Side-chain changes in a minibinder against a Nitrospirota adenylyltransferase

The target was a probable nicotinate-nucleotide adenylyltransferase from Nitrospirota.

Target sequence: MRIGVFGGTFNPIHYGHLRAAEEVKEALTFDKVLFVPSGTPPLKTEDLADSLDRFEMARLAMAGNRAFEVLDIECRKPQKSYTVETMEALLKLYGHAELFFMLGIDAFLDIPNWWMPEKLVSLVNFAVLARPGCRLVDLLESPYIDVERSNLELLEKDSREILSLKLKSLREAYLVKITPLDISSSDIRRLHRAGQSIKYLLPENVESFIISHKLYLPVM

Starting binder sequence: MTIKELLEKAKEKPTSKQYKALEDIYLYDKDLSEEEREKIIKSLNNLFNFFEDNFMTGHSQVR

Predicted starting complex, target first:
């Protein structure tokens, strides 16, 4: 059983998230994608909705897609969540499943700055998401993969959507090209605060949730 | 490293290391001027948006 794990703030979830997850699921033949909304950070930045509201919006967004599921395991914790701990919890929950941690290139390159990064790289497989215009050669900066510059340069020009990366662990890693939808959560929040339409940037039931719960509006 | 140098580094190389350092300064440095506080919170918001847009996990996950 192959399971993608898509962590994020999802503030709010939108079609950029949903489409990327669907494409990676097809490309890597996942049986399921687990969306894991983050909890509450120590410093709340601009317009961060409550973690349970972000969880509910994600749950609404994937209604009708039986391959997608949202988990509240980080939302329920009163403490910080570390990715290695979340992955350990998911491995216990899903037994012998093959977990693939889904993240962007910049996130993958940032892993050396994370909590217990060596353990994380040995614990799960990786699905590294690439948008057109990303500098794929930046992956040479990673201490965790063994890849030649020529192979990355060929992939930038190649019609193929997937490249196997050779992790220095026993785990698998894949670089997956995704369709770049120009949709961001910060733009949605800005449009809504300005009284402008957010229709068609995210599912209608998520749009309705934002409106009815008065999320992302100026404080009165 | 000075606050100015850290703010510039966060623009050039947006990583969770820079976010964590700026977050700690904002939360715990009692001697910050209003100008410094405004610059730091703006930088933290920009980093947060960058992380969202690049499918990085939530900030609690990258610590």
């Amino acid at each position: 059983m192959r399971i993608g794990v898509f962590g994020g703030t999802f503030n709010p979830i939108h079609y950029g998230h949903l489409r990327a997850a669907e494409e990676v699921k097809e490309a890597l033949t996942f049986d399921k994608v687990l969306f894991v909304p983050s909890g509450t950070p120590p410093l709340k930045t601009e317009d961060l909705a409550d973690s349970l509201d972000r969880f509910e919006m994600a749950r609404l967004a994937m209604a009708g897609n039986r391959a997608f599921e949202v988990l509240d395991i980080e939302c329920r914790k009163p403490q910080k969540s570390y990715t290695v701990e979340t992955m350990e919890a998911l491995l216990k929950l899903y037994g012998h499943a093959e977990l693939f941690f889904m993240l962007g290139i910049d996130a993958f390159l940032d892993i050396p700055n994370w909590w217990m990064p060596e353990k994380l790289v040995s614990l799960v497989n990786f699905a590294v998401l690439a948008r057109p215009g990303c500098r794929l050669v930046d992956l040479l900066e990673s201490p965790y993969i063994d890849v030649e510059r020529s192979n990355l340069e060929l992939l930038e020009k190649d019609s193929r959507e997937i490249l196997s990366l050779k992790l220095k662990s026993l785990r698998e890693a894949y670089l997956v090209k995704i369709t770049p939808l120009d949709i961001s959560s910060s733009d949605i929040r800005r449009l809504h605060r300005a009284g402008q339409s957010i229709k068609y940037l995210l599912p209608e039931n998520v749009e309705s949730f934002i409106i009815s719960h008065k999320l992302y509006l100026p404080v009165m | 490293m000075t606050i100015k140098e850290l703010l510039e580094k966060a623009k050039e190389k947006p990583t969770s290391k820079q976010y964590k350092a700026l977050e700690d300064i904002y939360l715990y440095d009692k001697d910050l001027s209003e100008e410094e506080r405004e610059k730091i919170i703006k930088s933290l918001n920009n980093l947060f948006n960058f992380f969202e847009d690049n499918f990085m996990t939530g900030h609690s996950q990258v610590r």

All structures and outcomes were computed predictions, and none was measured in a laboratory.

1. For binder lysine 17 to histidine, the model predicted impaired binding relative to the starting design, which served as the reference. Both side chains only grazed target Asn113, so the local contacts did not explain the decline. Farther away, binder Gln61 lost a backbone hydrogen bond to target Thr83. The change was discarded.

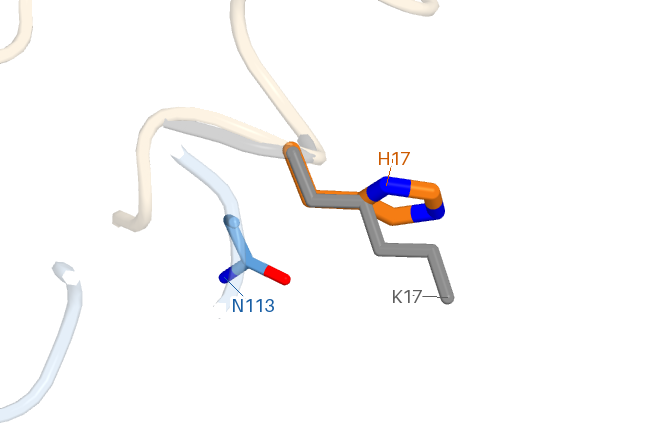
Binder lysine 17 to histidine beside target Asn113, with the old side chain in gray, the new one in orange and the target in blue. The close-ups each come from a single predicted structure, whose polar contacts are dashed; some don't hold up in repeat predictions, and the text doesn't count them.

2. Predicted affinity following binder asparagine 49 to glutamine and threonine 57 to serine was roughly maintained. The longer amide at position 49 exchanged a hydrogen bond to target Arg189 for one to target Ser186, and binder Ser57 settled against target Gly7. Binder Gln61 also shifted its hydrogen bonds. Gains and losses may have balanced, and neither change was kept.

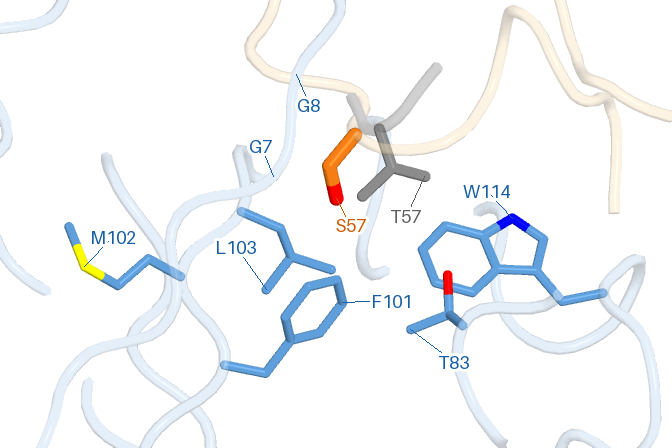
Binder threonine 57 to serine, with target Gly7, Gly8, Phe101 and Trp114.

3. With binder glutamine 61 to aspartate, modelled binding persisted essentially unchanged. The glutamine had hydrogen-bonded to target Glu74 and Thr83. The aspartate left the similarly charged Glu74 but still bonded to Thr83, lay against target Trp114 and paired backbones with target Trp115. These contacts plausibly compensated for those lost, and the reference stayed as it was.

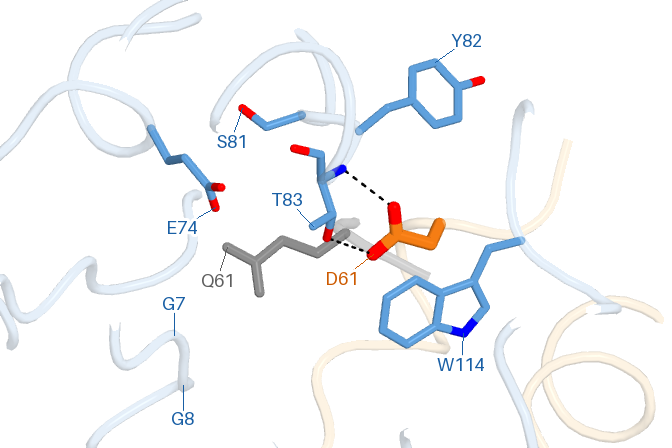
Binder glutamine 61 to aspartate, with target Glu74, Thr83 and Trp114.

4. For binder isoleucine 41 to lysine and arginine 63 to proline, the model predicted improved binding. Ile41, in the binder's third helix, had made no lasting contact, whereas the lysine formed a salt bridge with target Glu46. At the binder's C terminus, Arg63 had held a positive charge near target Lys80; proline removed that charge and rested on target Trp115. Added attraction or relieved repulsion could each have helped, but their shares were not separated. This candidate became the reference.

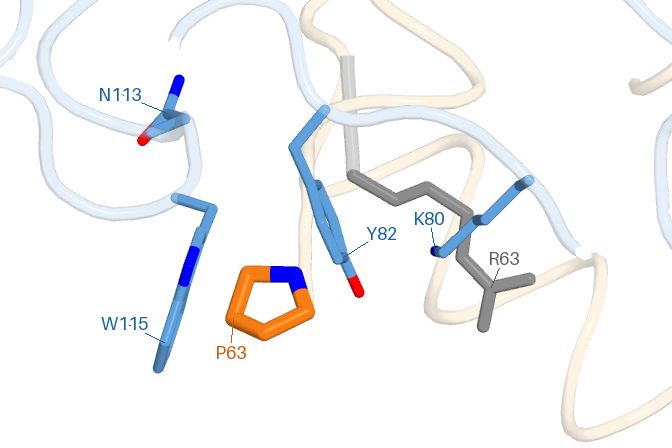
Binder arginine 63 to proline, with the old binder overlaid on the new pose, near target Lys80, Tyr82 and Trp115.

5. Computed affinity following binder threonine 15 to lysine and glutamate 23 to tryptophan decreased sharply. Position 15 lost its faint contact with target Asp110 and Asn113, and neighbouring binder Ser16 lost its backbone hydrogen bond to that aspartate. In the binder's second helix, Glu23 had lain against target Pro42 and Leu43, but the bulkier tryptophan met only the leucine. Either change may have disturbed how this helix sat, and both were dropped.

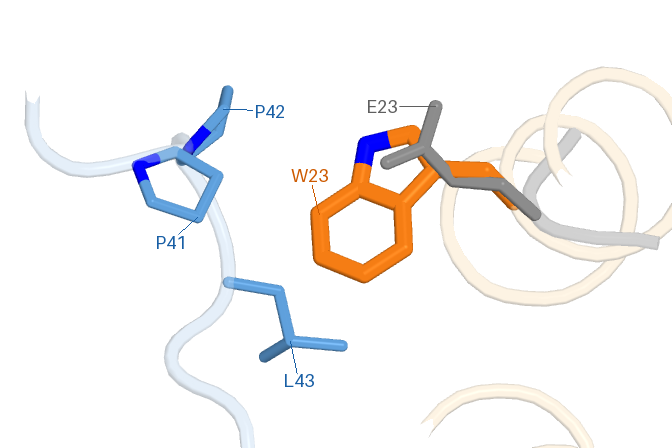
Binder glutamate 23 to tryptophan, with target Pro41, Pro42 and Leu43.

6. With binder valine 62 to tyrosine, predicted binding deteriorated. The valine, in the binder's C-terminal loop, had contacted target Asn113 and made a backbone hydrogen bond to target Lys80. Tyrosine merely skimmed these residues, and contacts shifted elsewhere along the loop, suggesting that the large ring fitted poorly. Valine was retained.

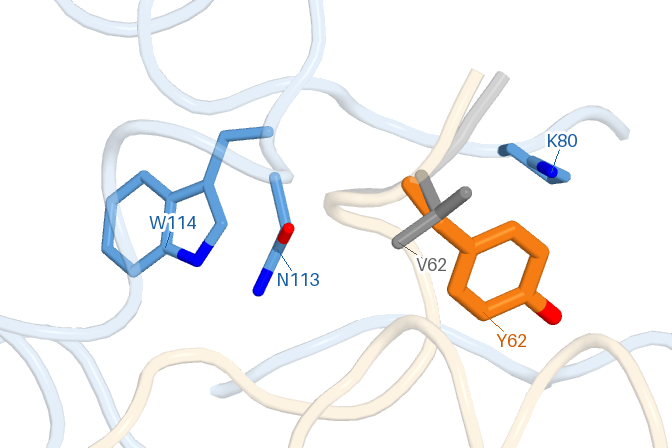
Binder valine 62 to tyrosine, with target Lys80, Asn113 and Trp114.

7. For binder phenylalanine 55 to tryptophan and proline 63 to leucine, the model predicted impaired binding. The phenylalanine had occupied a pocket lined by target Phe6, His17, Leu129, Arg131 and Ile178. Tryptophan stayed there and reached target Ala20, but lost Phe6 and Arg131, while the leucine gave up proline's contact with target Trp115. Either loss could have mattered, and the candidate was set aside.

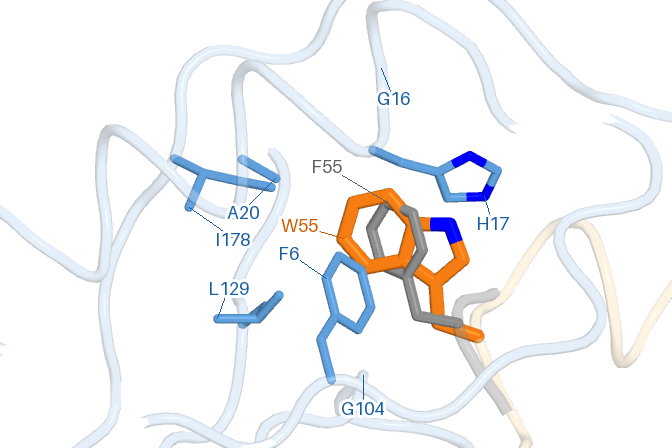
Binder phenylalanine 55 to tryptophan, with target Phe6, His17, Ala20, Leu129 and Ile178.

8. Modelled affinity following binder phenylalanine 50 to histidine and phenylalanine 55 to leucine decreased. Position 50 only brushed target Asp106 before and after. Binder Leu55 paired backbones with target Gly104 but no longer reached target His17 or Ile178, and binder Ser16 lost its backbone bond to target Asp110. An underfilled pocket was a plausible cause, although the leucine was not tested alone. Neither change was kept.

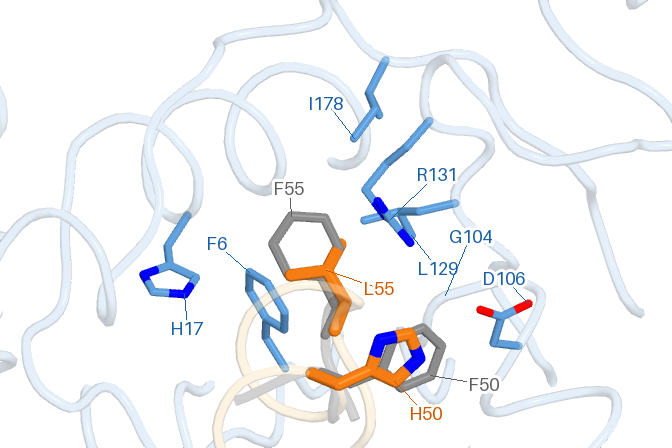
Binder phenylalanine 55 to leucine and phenylalanine 50 to histidine, with target Phe6, His17, Gly104, Asp106 and Ile178.

9. With binder methionine 56 to phenylalanine, predicted binding improved. The methionine had lain across target Asp106, Ala107 and Asp110, and the ring kept Ala107 and Asp110, while binder Asp53 lost a hydrogen bond to target Ser186. The contacts alone therefore did not explain the gain, though a flat, less flexible side chain may have suited this helical surface. The candidate became the reference.

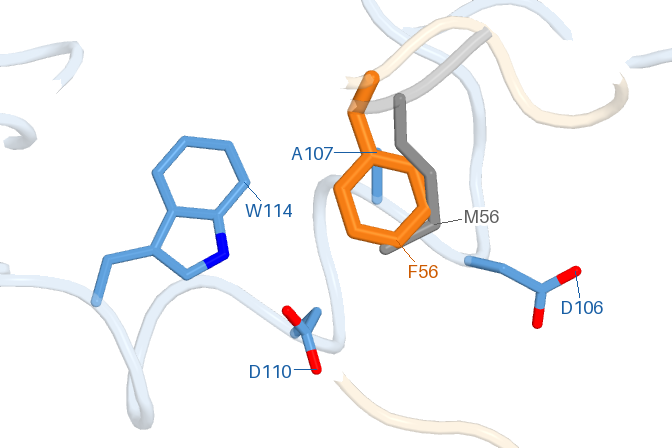
Binder methionine 56 to phenylalanine, with target Asp106, Ala107, Asp110 and Trp114.

10. For binder phenylalanine 55 to tryptophan and valine 62 to threonine, the model predicted weaker binding. Here the tryptophan left the pocket for target Asp106, Ala107 and Asp110, apparently displacing binder Phe56 from that surface. Binder Thr62 lacked the valine's backbone hydrogen bond to target Lys80 and made only glancing contacts. The decline could not be assigned to one change, and both were rejected.

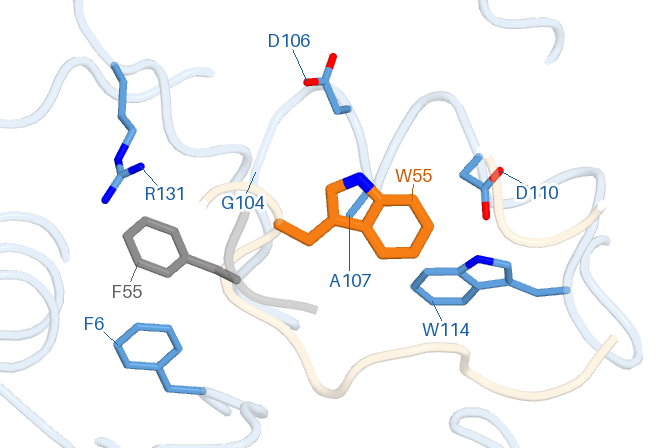
Binder phenylalanine 55 to tryptophan, with target Gly104, Asp106, Ala107 and Asp110.

11. Expected affinity following binder glutamine 61 to glutamate and proline 63 to arginine was about the same. Glutamate reproduced the glutamine's contacts with target Thr83, Trp114 and Trp115, and arginine lay on target Tyr82 and Trp115 as proline had. Unlike in the starting design, the arginine's charge was not close to target Lys80, which may explain why it was tolerated. The reference was unchanged.

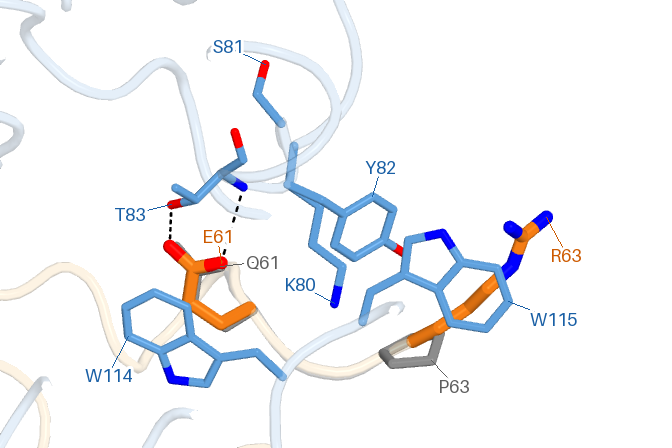
Binder glutamine 61 to glutamate and proline 63 to arginine, with target Tyr82, Thr83, Trp114 and Trp115.

12. With binder lysine 13 to tyrosine, computed binding deteriorated greatly. The lysine, in the loop before the binder's second helix, had formed a salt bridge with target Glu141. The uncharged tyrosine found no stable partner, and no other contact changed, which pointed to the lost charge pair as the cause. Lysine was retained.

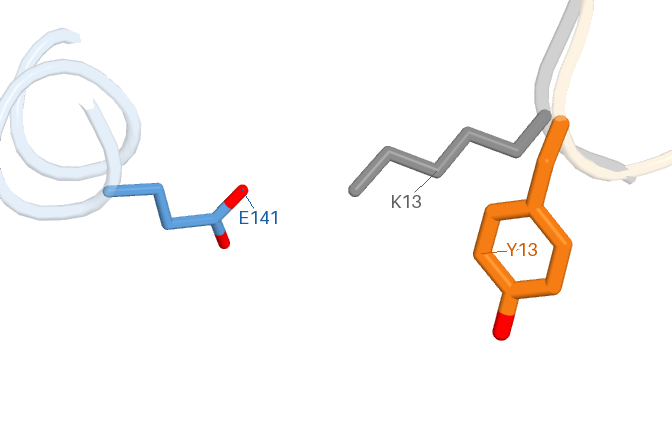
Binder lysine 13 to tyrosine, with target Glu141.

13. For binder threonine 57 to proline, the model predicted improved binding. This loop position moved from target Gly8 and Ser38 to target Phe101 and Trp114. Proline's nonpolar ring often sits well against aromatic side chains, and it may also have stiffened the loop. In addition, binder Lys20 was no longer near target Lys80, possibly easing repulsion. The change was carried into the reference.

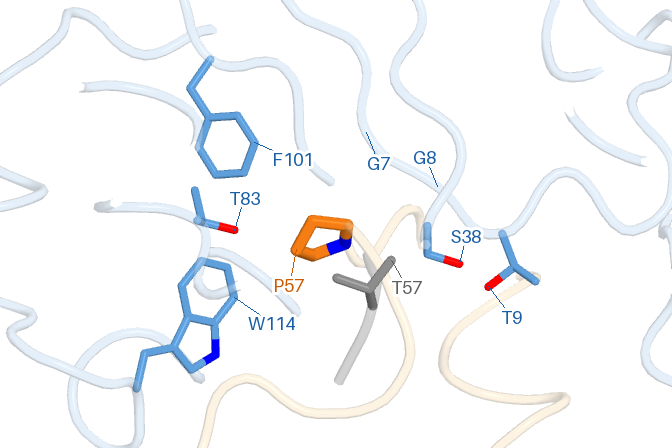
Binder threonine 57 to proline, with target Gly8, Ser38, Phe101 and Trp114.

14. Predicted affinity following binder serine 60 to asparagine and valine 62 to asparagine increased. Position 60, which had scarcely reached target Lys80, now made a backbone hydrogen bond to it. Binder Asn62 kept the valine's bond to that lysine and added one to the backbone of target Asn113, something a valine side chain cannot do. Binder His59 also gained contacts with target Gly39, Thr40 and Ser81. The extended polar network probably helped, and both changes entered the reference without having been tested separately.

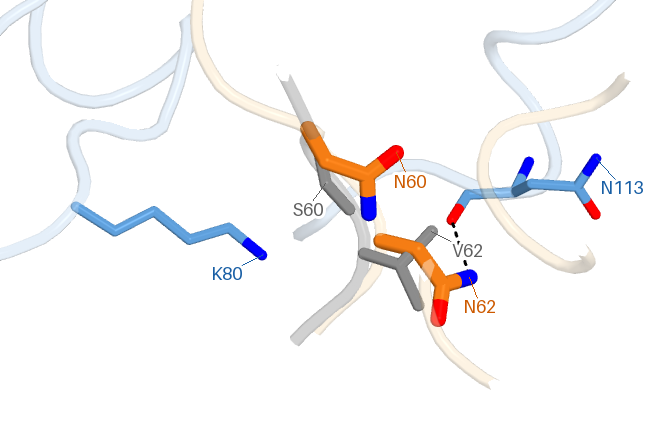
Binder serine 60 to asparagine and valine 62 to asparagine, with target Lys80 and Asn113.

15. With binder phenylalanine 55 to tryptophan alone, modelled binding persisted largely unchanged. The indole kept target Phe6, Leu129, Arg131 and Ile178 and the backbone bond to target Gly104, trading target His17 and Leu103 for Ala20. The pocket thus appeared to accept tryptophan, and the declines in candidates 7 and 10 may have reflected the accompanying changes or the earlier loop sequence. Phenylalanine was retained.

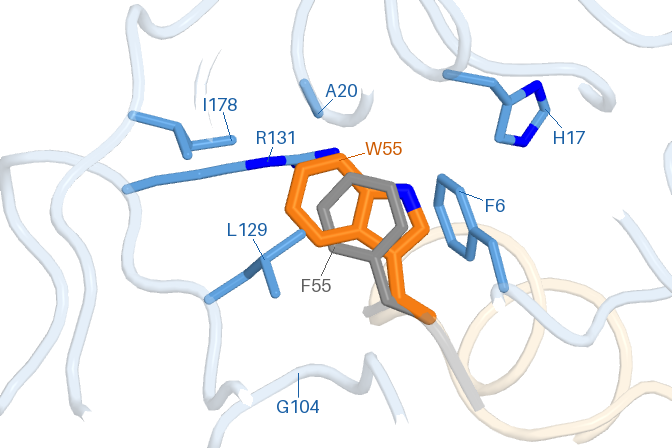
Binder phenylalanine 55 to tryptophan, with target Phe6, His17, Ala20, Gly104, Leu129, Arg131 and Ile178.

Candidate 14 was the best overall, with a confidently modelled interface and far better predicted binding than the start. It carried the new binder residues Lys41, Phe56, Pro57, Asn60, Asn62 and Pro63.

Final binder sequence: MTIKELLEKAKEKPTSKQYKALEDIYLYDKDLSEEEREKIKKSLNNLFNFFEDNFFPGHNQNP

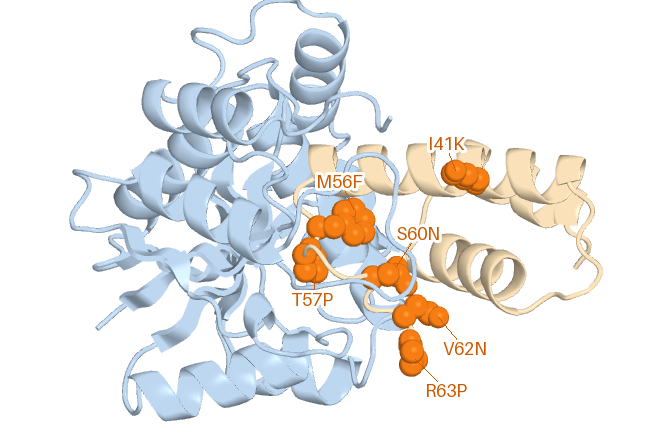
The final complex, with the target in pale blue, the binder in pale orange and side chains differing from the start as orange spheres.

The predictions favored a binder whose C-terminal loop carried much of the interface. Its nonpolar stretch placed an aromatic ring at position 55 in the pocket around target Phe6, Leu129 and Ile178, phenylalanine at 56 over target Ala107, and proline at 57 against target Phe101 and Trp114. Polar residues suited positions 59 to 62, hydrogen-bonding through side chains and backbone to target Gly39, Lys80, Thr83 and Asn113. Position 61 accepted an amide or an acid, and proline or arginine at 63 could rest on target Trp115.

In the helices, binder Ser16 bonded to target Asp110, binder Glu23, Tyr26 and Leu27 gathered around target Leu43, and binder Asn49 and Glu52 engaged target Arg189. Lysine was strongly favored over tyrosine at binder position 13, and lysine at 41 belonged to a favorable pair, although neither salt bridge appeared among the final model's contacts. The predictions also disfavored histidine at binder position 17 and tyrosine at 62. Less certainly, because they were seen only in paired changes, lysine at 15, tryptophan at 23, histidine at 50 and leucine at 55 or 63 were choices to avoid.